Q: The target is the UPF0102 protein SAMN02745136_00278 from Bacillota, or possibly one domain of it, and the binder is an antibody Fv.

The target sequence is: MYNKRTIGSEKEQKAAAYLTSAGYRILAANFFTRSGEIDLIAREGEVLVFIEVKYRKDLQSGSPLEAVDSRKIRNICKAARYYMYINHIPEDTPCRFDAVGIVEEEITLIRNAFDAQF

The starting design is: VH: EVQLVQSGAEVKKPGESLKISCKGSGYNFEAYDIGWVRQMPGKGLEWMGDIHIYLGDTTYSEKFKVQVTISADKSISTAYLQWSSLKASDTAMYYCARPIQLTGVSPEDDVEYWGQGTLVTVSS VL: DIVMTQTPLSLSVTPGQPASISCRSSQSVFELNGDSQLHWYLQKPGQSPQLLIYKASNRASGVPDRFSGSGSGTDFTLKISRVEAEDVGVYYCSQDGRGQFTFGQGTKVEIK

Predicted structure:
Amino acid sequence: MYNKRTIGSEKEQKAAAYLTSAGYRILAANFFTRSGEIDLIAREGEVLVFIEVKYRKDLQSGSPLEAVDSRKIRNICKAARYYMYINHIPEDTPCRFDAVGIVEEEITLIRNAFDAQF
Amino acid sequence: EVQLVQSGAEVKKPGESLKISCKGSGYNFEAYDIGWVRQMPGKGLEWMGDIHIYLGDTTYSEKFKVQVTISADKSISTAYLQWSSLKASDTAMYYCARPIQLTGVSPEDDVEYWGQGTLVTVSS
Amino acid sequence: DIVMTQTPLSLSVTPGQPASISCRSSQSVFELNGDSQLHWYLQKPGQSPQLLIYKASNRASGVPDRFSGSGSGTDFTLKISRVEAEDVGVYYCSQDGRGQFTFGQGTKVEIK
Repeated sequence: MYNKRTIGSEKEQKAAAYLTSAGYRILAANFFTRSGEIDLIAREGEVLVFIEVKYRKDLQSGSPLEAVDSRKIRNICKAARYYMYINHIPEDTPCRFDAVGIVEEEITLIRNAFDAQF
Repeated sequence: EVQLVQSGAEVKKPGESLKISCKGSGYNFEAYDIGWVRQMPGKGLEWMGDIHIYLGDTTYSEKFKVQVTISADKSISTAYLQWSSLKASDTAMYYCARPIQLTGVSPEDDVEYWGQGTLVTVSS
Repeated sequence: DIVMTQTPLSLSVTPGQPASISCRSSQSVFELNGDSQLHWYLQKPGQSPQLLIYKASNRASGVPDRFSGSGSGTDFTLKISRVEAEDVGVYYCSQDGRGQFTFGQGTKVEIK
């Protein structure tokens, strides 16, 4: 199943451009369900990568990439399972969860930012 | 052809339980949400809640959160709306719908379908 | 909670004349990828609601081109360029706000 190109927010567009330059192939942006959402979905090699994007205001109270709370992680994982289901992607596909922090114009990529909670 | 077929009209007394159904056909039932809408006699439409069939998650309007239970049985492509104890104020038409999907993955996500409605009458 | 307010609540129209219905939200309607999640429905007498306009301005399949929608942010409009007898019923706007779905009060359209 082919995803239509989606216009994301400015923060997702910046993250997508950075990730593309880092060798990722962007598959979808703003994949939304009523139970959760995923900012960006990509491939790095054969690994299916689900990406959380955090912007400057989200980071000003602590580290640039504050820990994502467990409820948010569960919701991202639910959305990831649904994405794989509707796109006919096998459940045993290698998957990873990354984070991209954006502080002003500085972008930080954290591979394996959190573990799946299925 | 996509269809949502609801169970038949109900006449009940206050305090009785009730479970009404909405059966989907002609599409991958599990891939889409089902929502429930109430219409009291002579009144407008009220969203009650919905269920993500694949994930099983439910979302309720605050007005209805403790009044009804939304569920589904994906093995028979059927969603349910149920009350444990009906009140006279539950007298209404109840619709199920497959709403516009927010994911935007395919053109089918922009198509919406409605059931024919189930009239529930609760009177002493 | 977001409140959707329709005006007018009732409209009596001579056949062949235009009609216009306003839907105003108490806060900006959710936009996903530039598309306002604002929809319009018609419920004809004795029938289920049917989708007329989705994402503010797109006609649903089978809807005549005399129906059009416009607007953004908090103000949206449904227009019928020439009202016909089959257009009688109650028109609703709705918004889908990421797990909160809200209908307007409805606008009853009658032929005078």

Where does the antibody sit?

A: It is modelled against a stretch of strand and loop from A29 to E37, together with a helical surface bearing K78, R81, Y82, Y85 and I86. Every structure here, and every rise or fall in binding, is computed rather than measured.

Target residues have no prefix, while H: and L: mark the antibody's heavy and light chains, each numbered sequentially. The template is the best design so far.

Q: Trial 1 swaps F to S at position L:101 in CDR-L3, where the phenylalanine only grazes R34. How does the variant compare with the template in affinity?

A: It is predicted to fall far short, with no reliable placement on the target. Since the ring makes so little contact, it may matter more as a support for the loop or for the pairing of the chains.

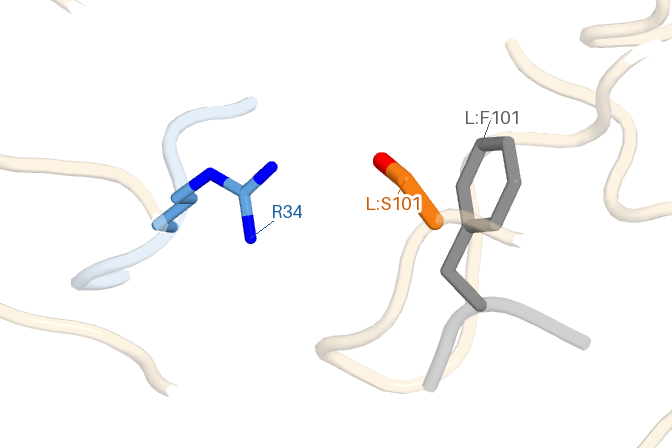
F to S at position L:101 is shown near R34, with the old side chain gray, the new one orange and target residues blue. Here and below, any dashes link polar atoms that lie close in one sampled model; the discussion ignores those that don't recur across predictions.

Q: Trial 2 swaps D to L at position H:57 in CDR-H2. The aspartate hydrogen-bonds to S35 and lies against K78, forming a salt bridge. What happens to binding?

A: It probably deteriorates sharply, and no dependable pose emerges. Leucine is similar in shape but has neither a charge nor a side-chain hydrogen-bond acceptor, which this polar spot appears to need.

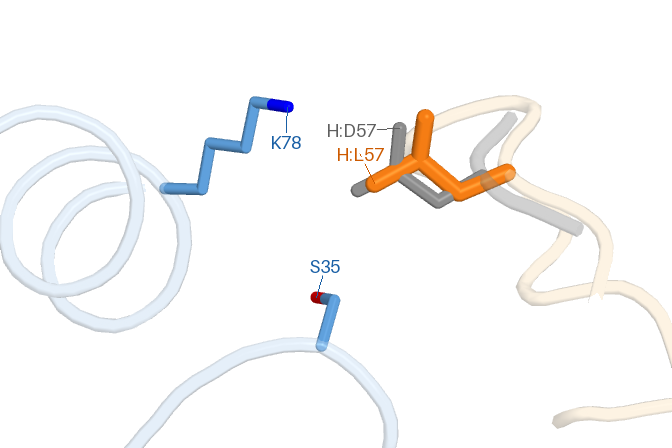
D to L at position H:57 is shown with S35 and K78.

Q: Trial 3 combines E to M at position H:30 with D to A at position H:110. The CDR-H1 glutamate rests against Y85, while the CDR-H3 aspartate has no lasting target contact. Does binding survive intact?

A: No, predicted binding weakens greatly, and the arrangement becomes uncertain. Methionine may suit the edge of Y85 poorly, or alanine may unsettle CDR-H3, but the effects cannot be separated.

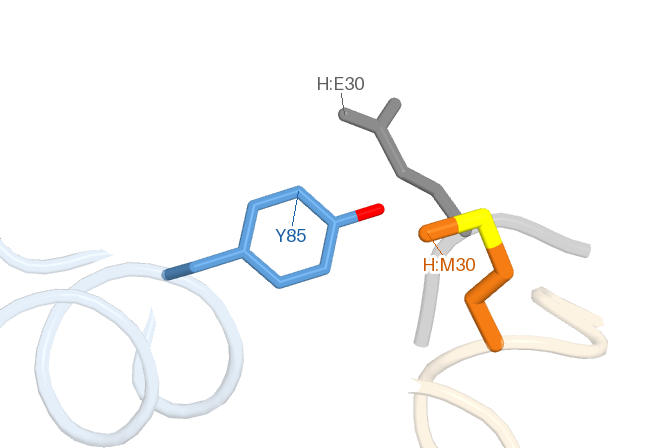
E to M at position H:30 is shown beside Y85.

Q: Trial 4 pairs A to Y at position H:31 with R to W at position L:98. The CDR-H1 alanine makes a backbone hydrogen bond with Y82, and the CDR-L3 arginine leans on F32 and forms a salt bridge with E37. How does this variant compare?

A: Its computed binding falls far below the template's, without a trustworthy pose. Tyrosine may crowd the helix, and tryptophan cannot complement the charge of E37. Either could be responsible.

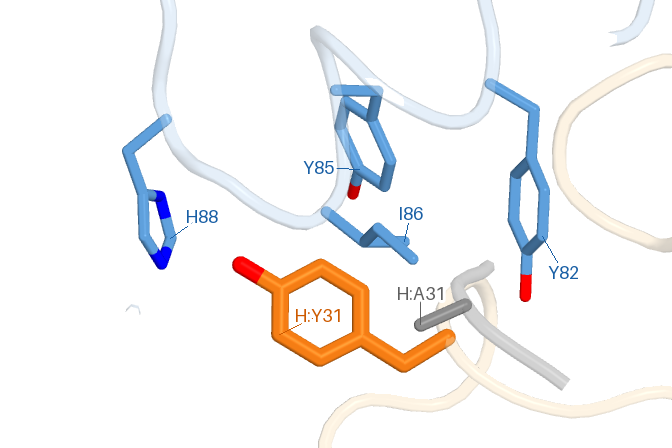
A to Y at position H:31 is overlaid on the template's pose, with Y82, Y85, I86 and H88.

Q: Trial 5 swaps R to Y at position L:98 and F to E at position L:101. The arginine meets F32 and E37, and the phenylalanine brushes R34. What happens to binding?

A: It is expected to deteriorate severely, and the new contacts cannot be assigned. Removing a positive charge and adding a negative one may disfavor the approach to E37. Loss of the L:101 ring could also suffice, as trial 1 suggests.

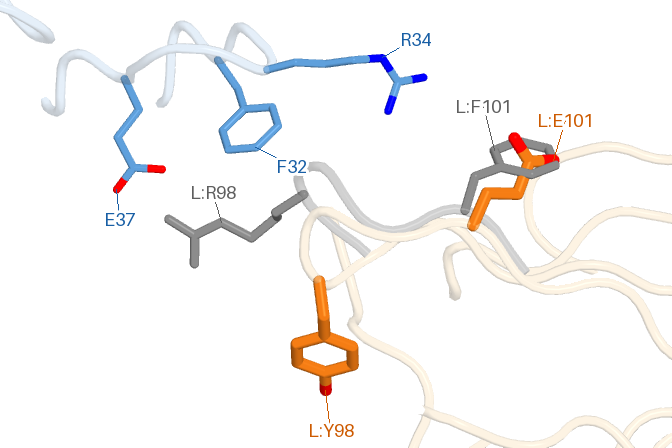
R to Y at position L:98 and F to E at position L:101 are overlaid on the template's pose, with F32, R34 and E37.

Q: Trial 6 swaps L to N at position H:55, where the CDR-H2 leucine nestles against K78. Does binding survive intact?

A: No, it is predicted to weaken greatly, leaving no well-defined complex. Leucine probably covers the hydrocarbon stem of the lysine, a job that polar asparagine would do poorly.

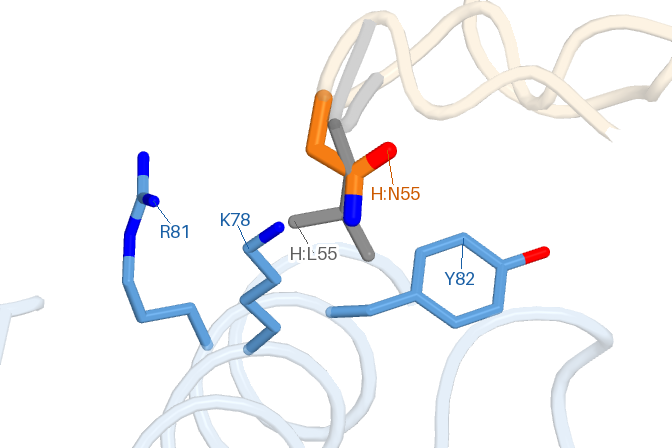
L to N at position H:55 is overlaid on the template's pose, with K78, R81 and Y82.

Q: Trial 7 swaps D to N at position H:33 in CDR-H1, where the aspartate forms a salt bridge with R34. How does the variant compare with the template?

A: It is predicted to outperform it, and becomes the new template. The asparagine has no persistent target contact, but H:T59 now lies against R34, and L:N33 gains a hydrogen bond to the backbone of A29. R34 already pairs with H:D50 and L:D96, so another acid nearby may cost more in repulsion and lost hydration than it returns.

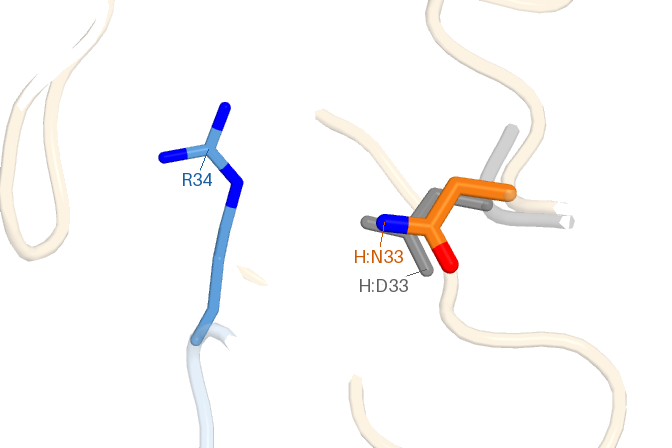
D to N at position H:33 is shown near R34.

Q: Trial 8 swaps N to F at position L:33. This CDR-L1 asparagine hydrogen-bonds to N30 and to the A29 backbone. What happens to binding?

A: It probably deteriorates sharply, with no credible docking. A phenyl ring cannot supply the amide's hydrogen bonds and may be too bulky so close to the target's backbone.

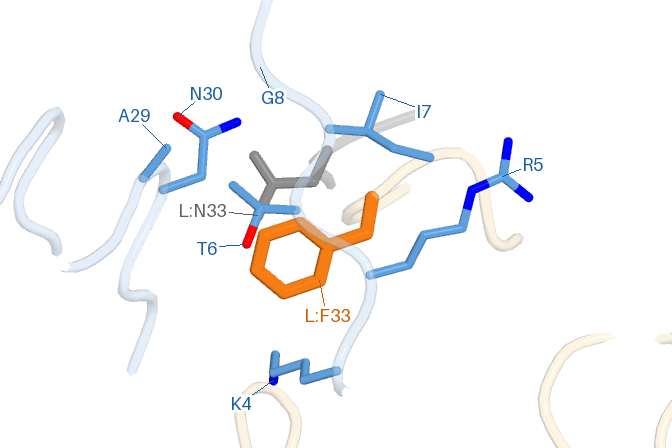
N to F at position L:33 is shown with K4 through G8, A29 and N30.

Q: Trial 9 combines D to Y at position H:57 with L to Y at position L:32. The aspartate engages S35 and K78, and the CDR-L1 leucine sits against N30 and F32. Does binding survive intact?

A: No, modelled binding is much weaker, and the pose is unresolved. Losing the aspartate is a plausible cause, given trial 2, so the tyrosine at L:32 cannot be judged separately.

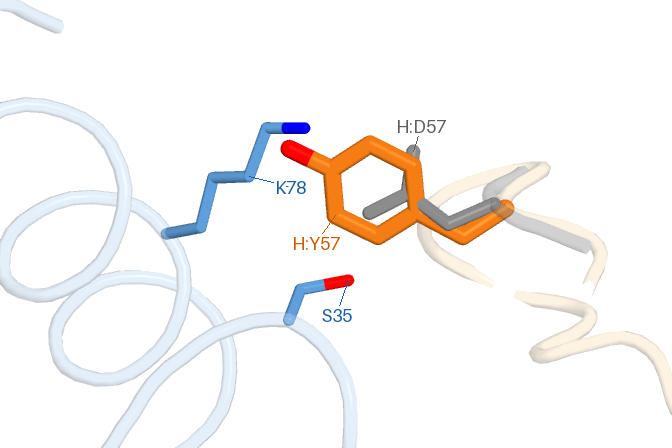
D to Y at position H:57 is overlaid on the template's pose, with S35 and K78.

Q: Trial 10 pairs N to D at position H:28 with Q to T at position L:100. The CDR-H1 asparagine hydrogen-bonds to Y85, and the CDR-L3 glutamine just reaches R34. How does this variant compare?

A: It outperforms the template in the predictions, and both swaps carry forward. H:D28 keeps the hydrogen bond and also presses against Y85, while L:T100 only skims R34. Elsewhere, H:L55 gains contact with T33, and H:D50 loses its close packing with R34. A carboxylate may accept the tyrosine's hydrogen bond more strongly, but neither swap can take sole credit.

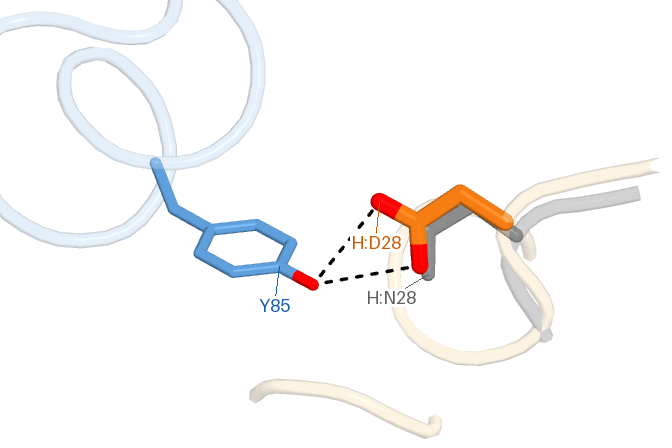
N to D at position H:28 is shown beside Y85.

Q: Trial 11 swaps T to V at position H:59 and G to P at position L:99. The CDR-H2 threonine lies against R34, and the CDR-L3 glycine makes a backbone hydrogen bond with it. What happens to binding?

A: It probably deteriorates, so the template stands. Valine preserves the packing, but proline hardly meets R34. The backbone hydrogen bond from L:G97 to R34 also disappears, as do the contacts of H:L55 with T33 and L:N33 with T6. Proline's ring may constrain the loop unfavorably, though losing the threonine hydroxyl could contribute.

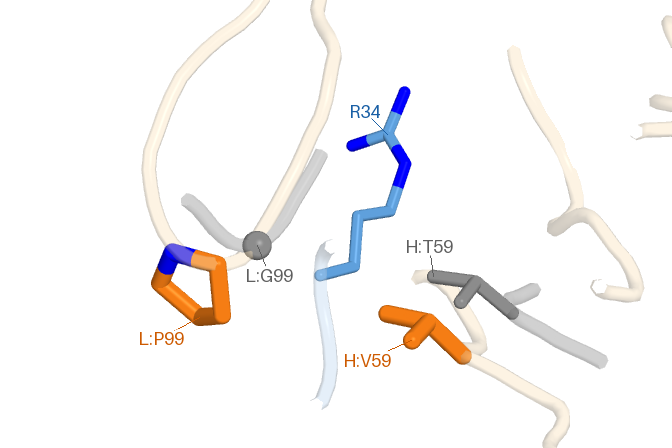
T to V at position H:59 and G to P at position L:99 are shown around R34.

Q: Trial 12 combines D to Y at position L:35 with T to W at position L:100. The CDR-L1 aspartate has no stable target contact, and the threonine skims R34. Does binding survive intact?

A: No, it is predicted to weaken. Neither ring finds a lasting partner, and packing is lost between H:L55 and T33, H:T59 and R34, and L:N33 and T6. The added bulk at either position may shift the loops without offering anything in exchange.

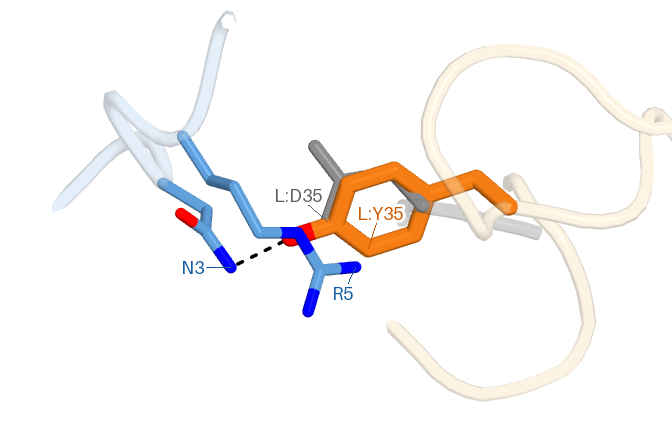
D to Y at position L:35 is shown with the target's N3 and R5.

Q: Trial 13 swaps Y to I at position H:54. This CDR-H2 tyrosine lies across R81, Y82 and Y85. How does the variant compare with the template?

A: Its predicted binding falls far short, and no convincing pose is found. Isoleucine is hydrophobic, but its short, branched side chain probably cannot cover the helix as a flat ring does.

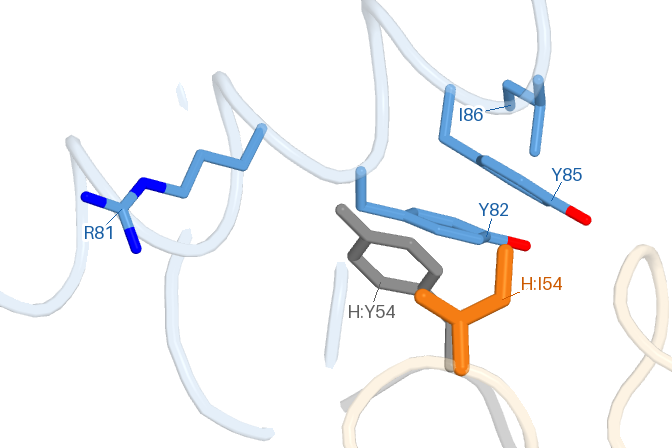
Y to I at position H:54 is overlaid on the template's pose, with R81, Y82, Y85 and I86.

Q: Trial 14 swaps G to K at position L:99, where the glycine backbone hydrogen-bonds to R34. What happens to binding?

A: It probably improves, and the lysine joins the template. It only grazes R34, without the hydrogen bond, while H:L55 loses contact with T33 and H:T103 with F32. These contacts do not explain the gain. They do suggest that losing this hydrogen bond is not enough to account for trial 11.

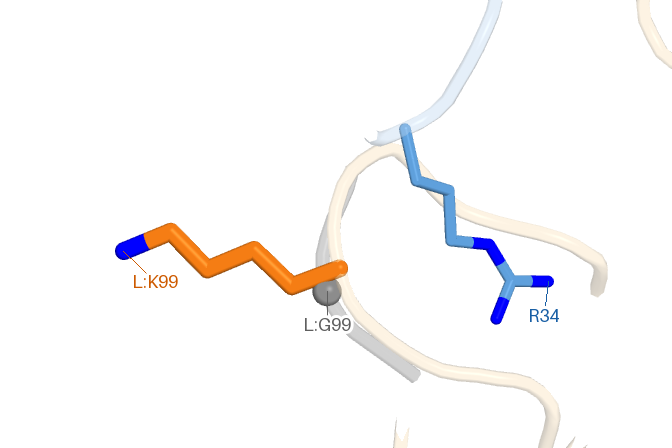
G to K at position L:99 is shown near R34.

Q: Trial 15 swaps L to R at position H:55, where the leucine rests on K78. Does binding survive intact?

A: No, computed binding weakens greatly. The antibody adopts a different pose, in which the arginine hydrogen-bonds to the N112 backbone, lies against A113 and F114, and forms a salt bridge with D115. At the original site, K78 and R81 would probably repel it. Attractive contacts somewhere else need not mean a better design.

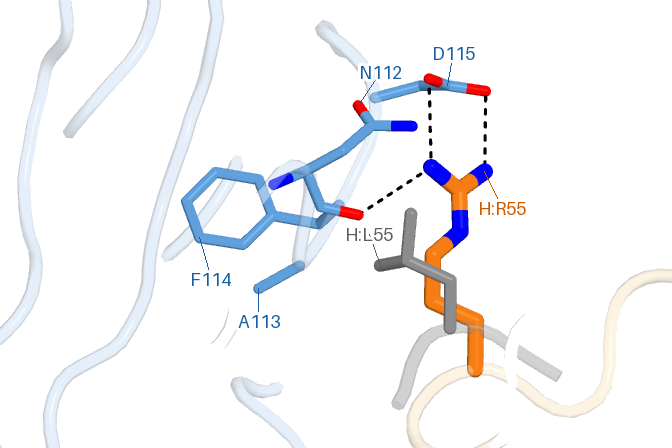
L to R at position H:55 is shown with N112, A113, F114 and D115, with the template overlaid on the variant's pose.

Q: Trial 16 swaps Y to L at position H:54, replacing the ring that covers R81, Y82 and Y85. How does this variant compare?

A: It is predicted to fall far short of the template, with no secure placement. Leucine branches differently from isoleucine yet also fares badly, suggesting that the helix favors tyrosine's ring, reach or hydroxyl over hydrophobicity alone.

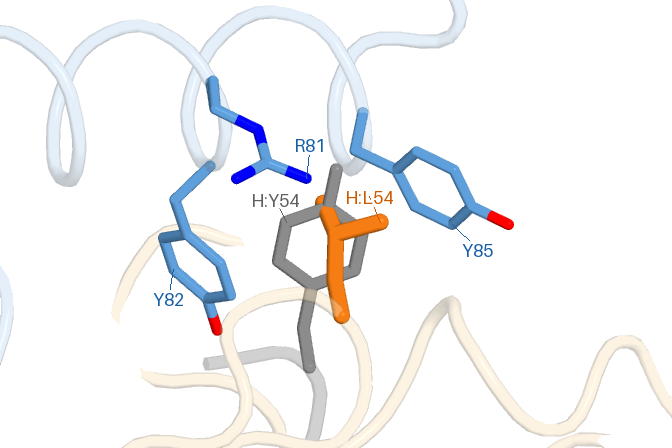
Y to L at position H:54 is shown with R81, Y82 and Y85.

Q: Which design ranks best overall?

A: The template from trial 14 does. It carries N to D at position H:28, D to N at position H:33, G to K at position L:99 and Q to T at position L:100. It is predicted to bind far better than the start, with moderate confidence in the modelled interface.

Its sequence is: VH: EVQLVQSGAEVKKPGESLKISCKGSGYDFEAYNIGWVRQMPGKGLEWMGDIHIYLGDTTYSEKFKVQVTISADKSISTAYLQWSSLKASDTAMYYCARPIQLTGVSPEDDVEYWGQGTLVTVSS VL: DIVMTQTPLSLSVTPGQPASISCRSSQSVFELNGDSQLHWYLQKPGQSPQLLIYKASNRASGVPDRFSGSGSGTDFTLKISRVEAEDVGVYYCSQDGRKTFTFGQGTKVEIK

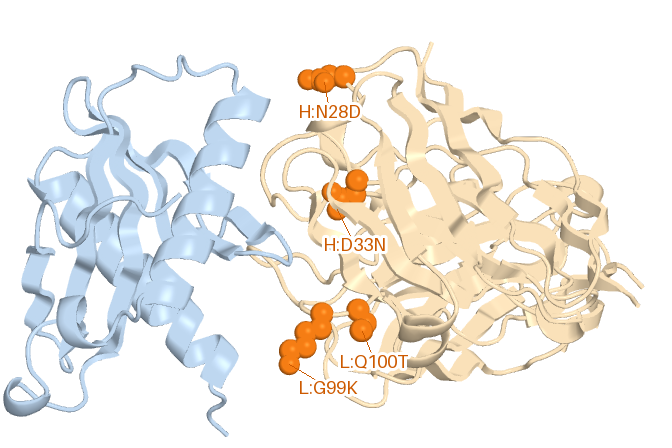
The whole final complex is shown with the target pale blue, the binder pale orange and the side chains that differ from the start as orange spheres.

Q: What does this target want from a binder?

A: Along the helix, the predictions favor tyrosine at H:54, nonpolar leucine at H:55 against K78, and aspartate at H:57 for K78 and S35. On the light chain, they favor a small hydrogen-bonding amide at L:33 for A29 and N30, and phenylalanine at L:101. Around R34, the best design keeps acids at H:50 and L:96, with neutral asparagine preferred at H:33. Lysine is favored at L:99 for unclear reasons.

Support for aspartate at H:28 beside Y85, small alanine at H:31, arginine at L:98 facing F32 and E37, and threonine at L:100 is less direct, because it comes from paired swaps.

The predictions argue against aliphatic replacements at H:54, polar or positive ones at H:55, removing the acid at H:57, and a bulky ring at L:33. They also caution against keeping a salt bridge for its own sake when its target partner, like R34, already has acids around it.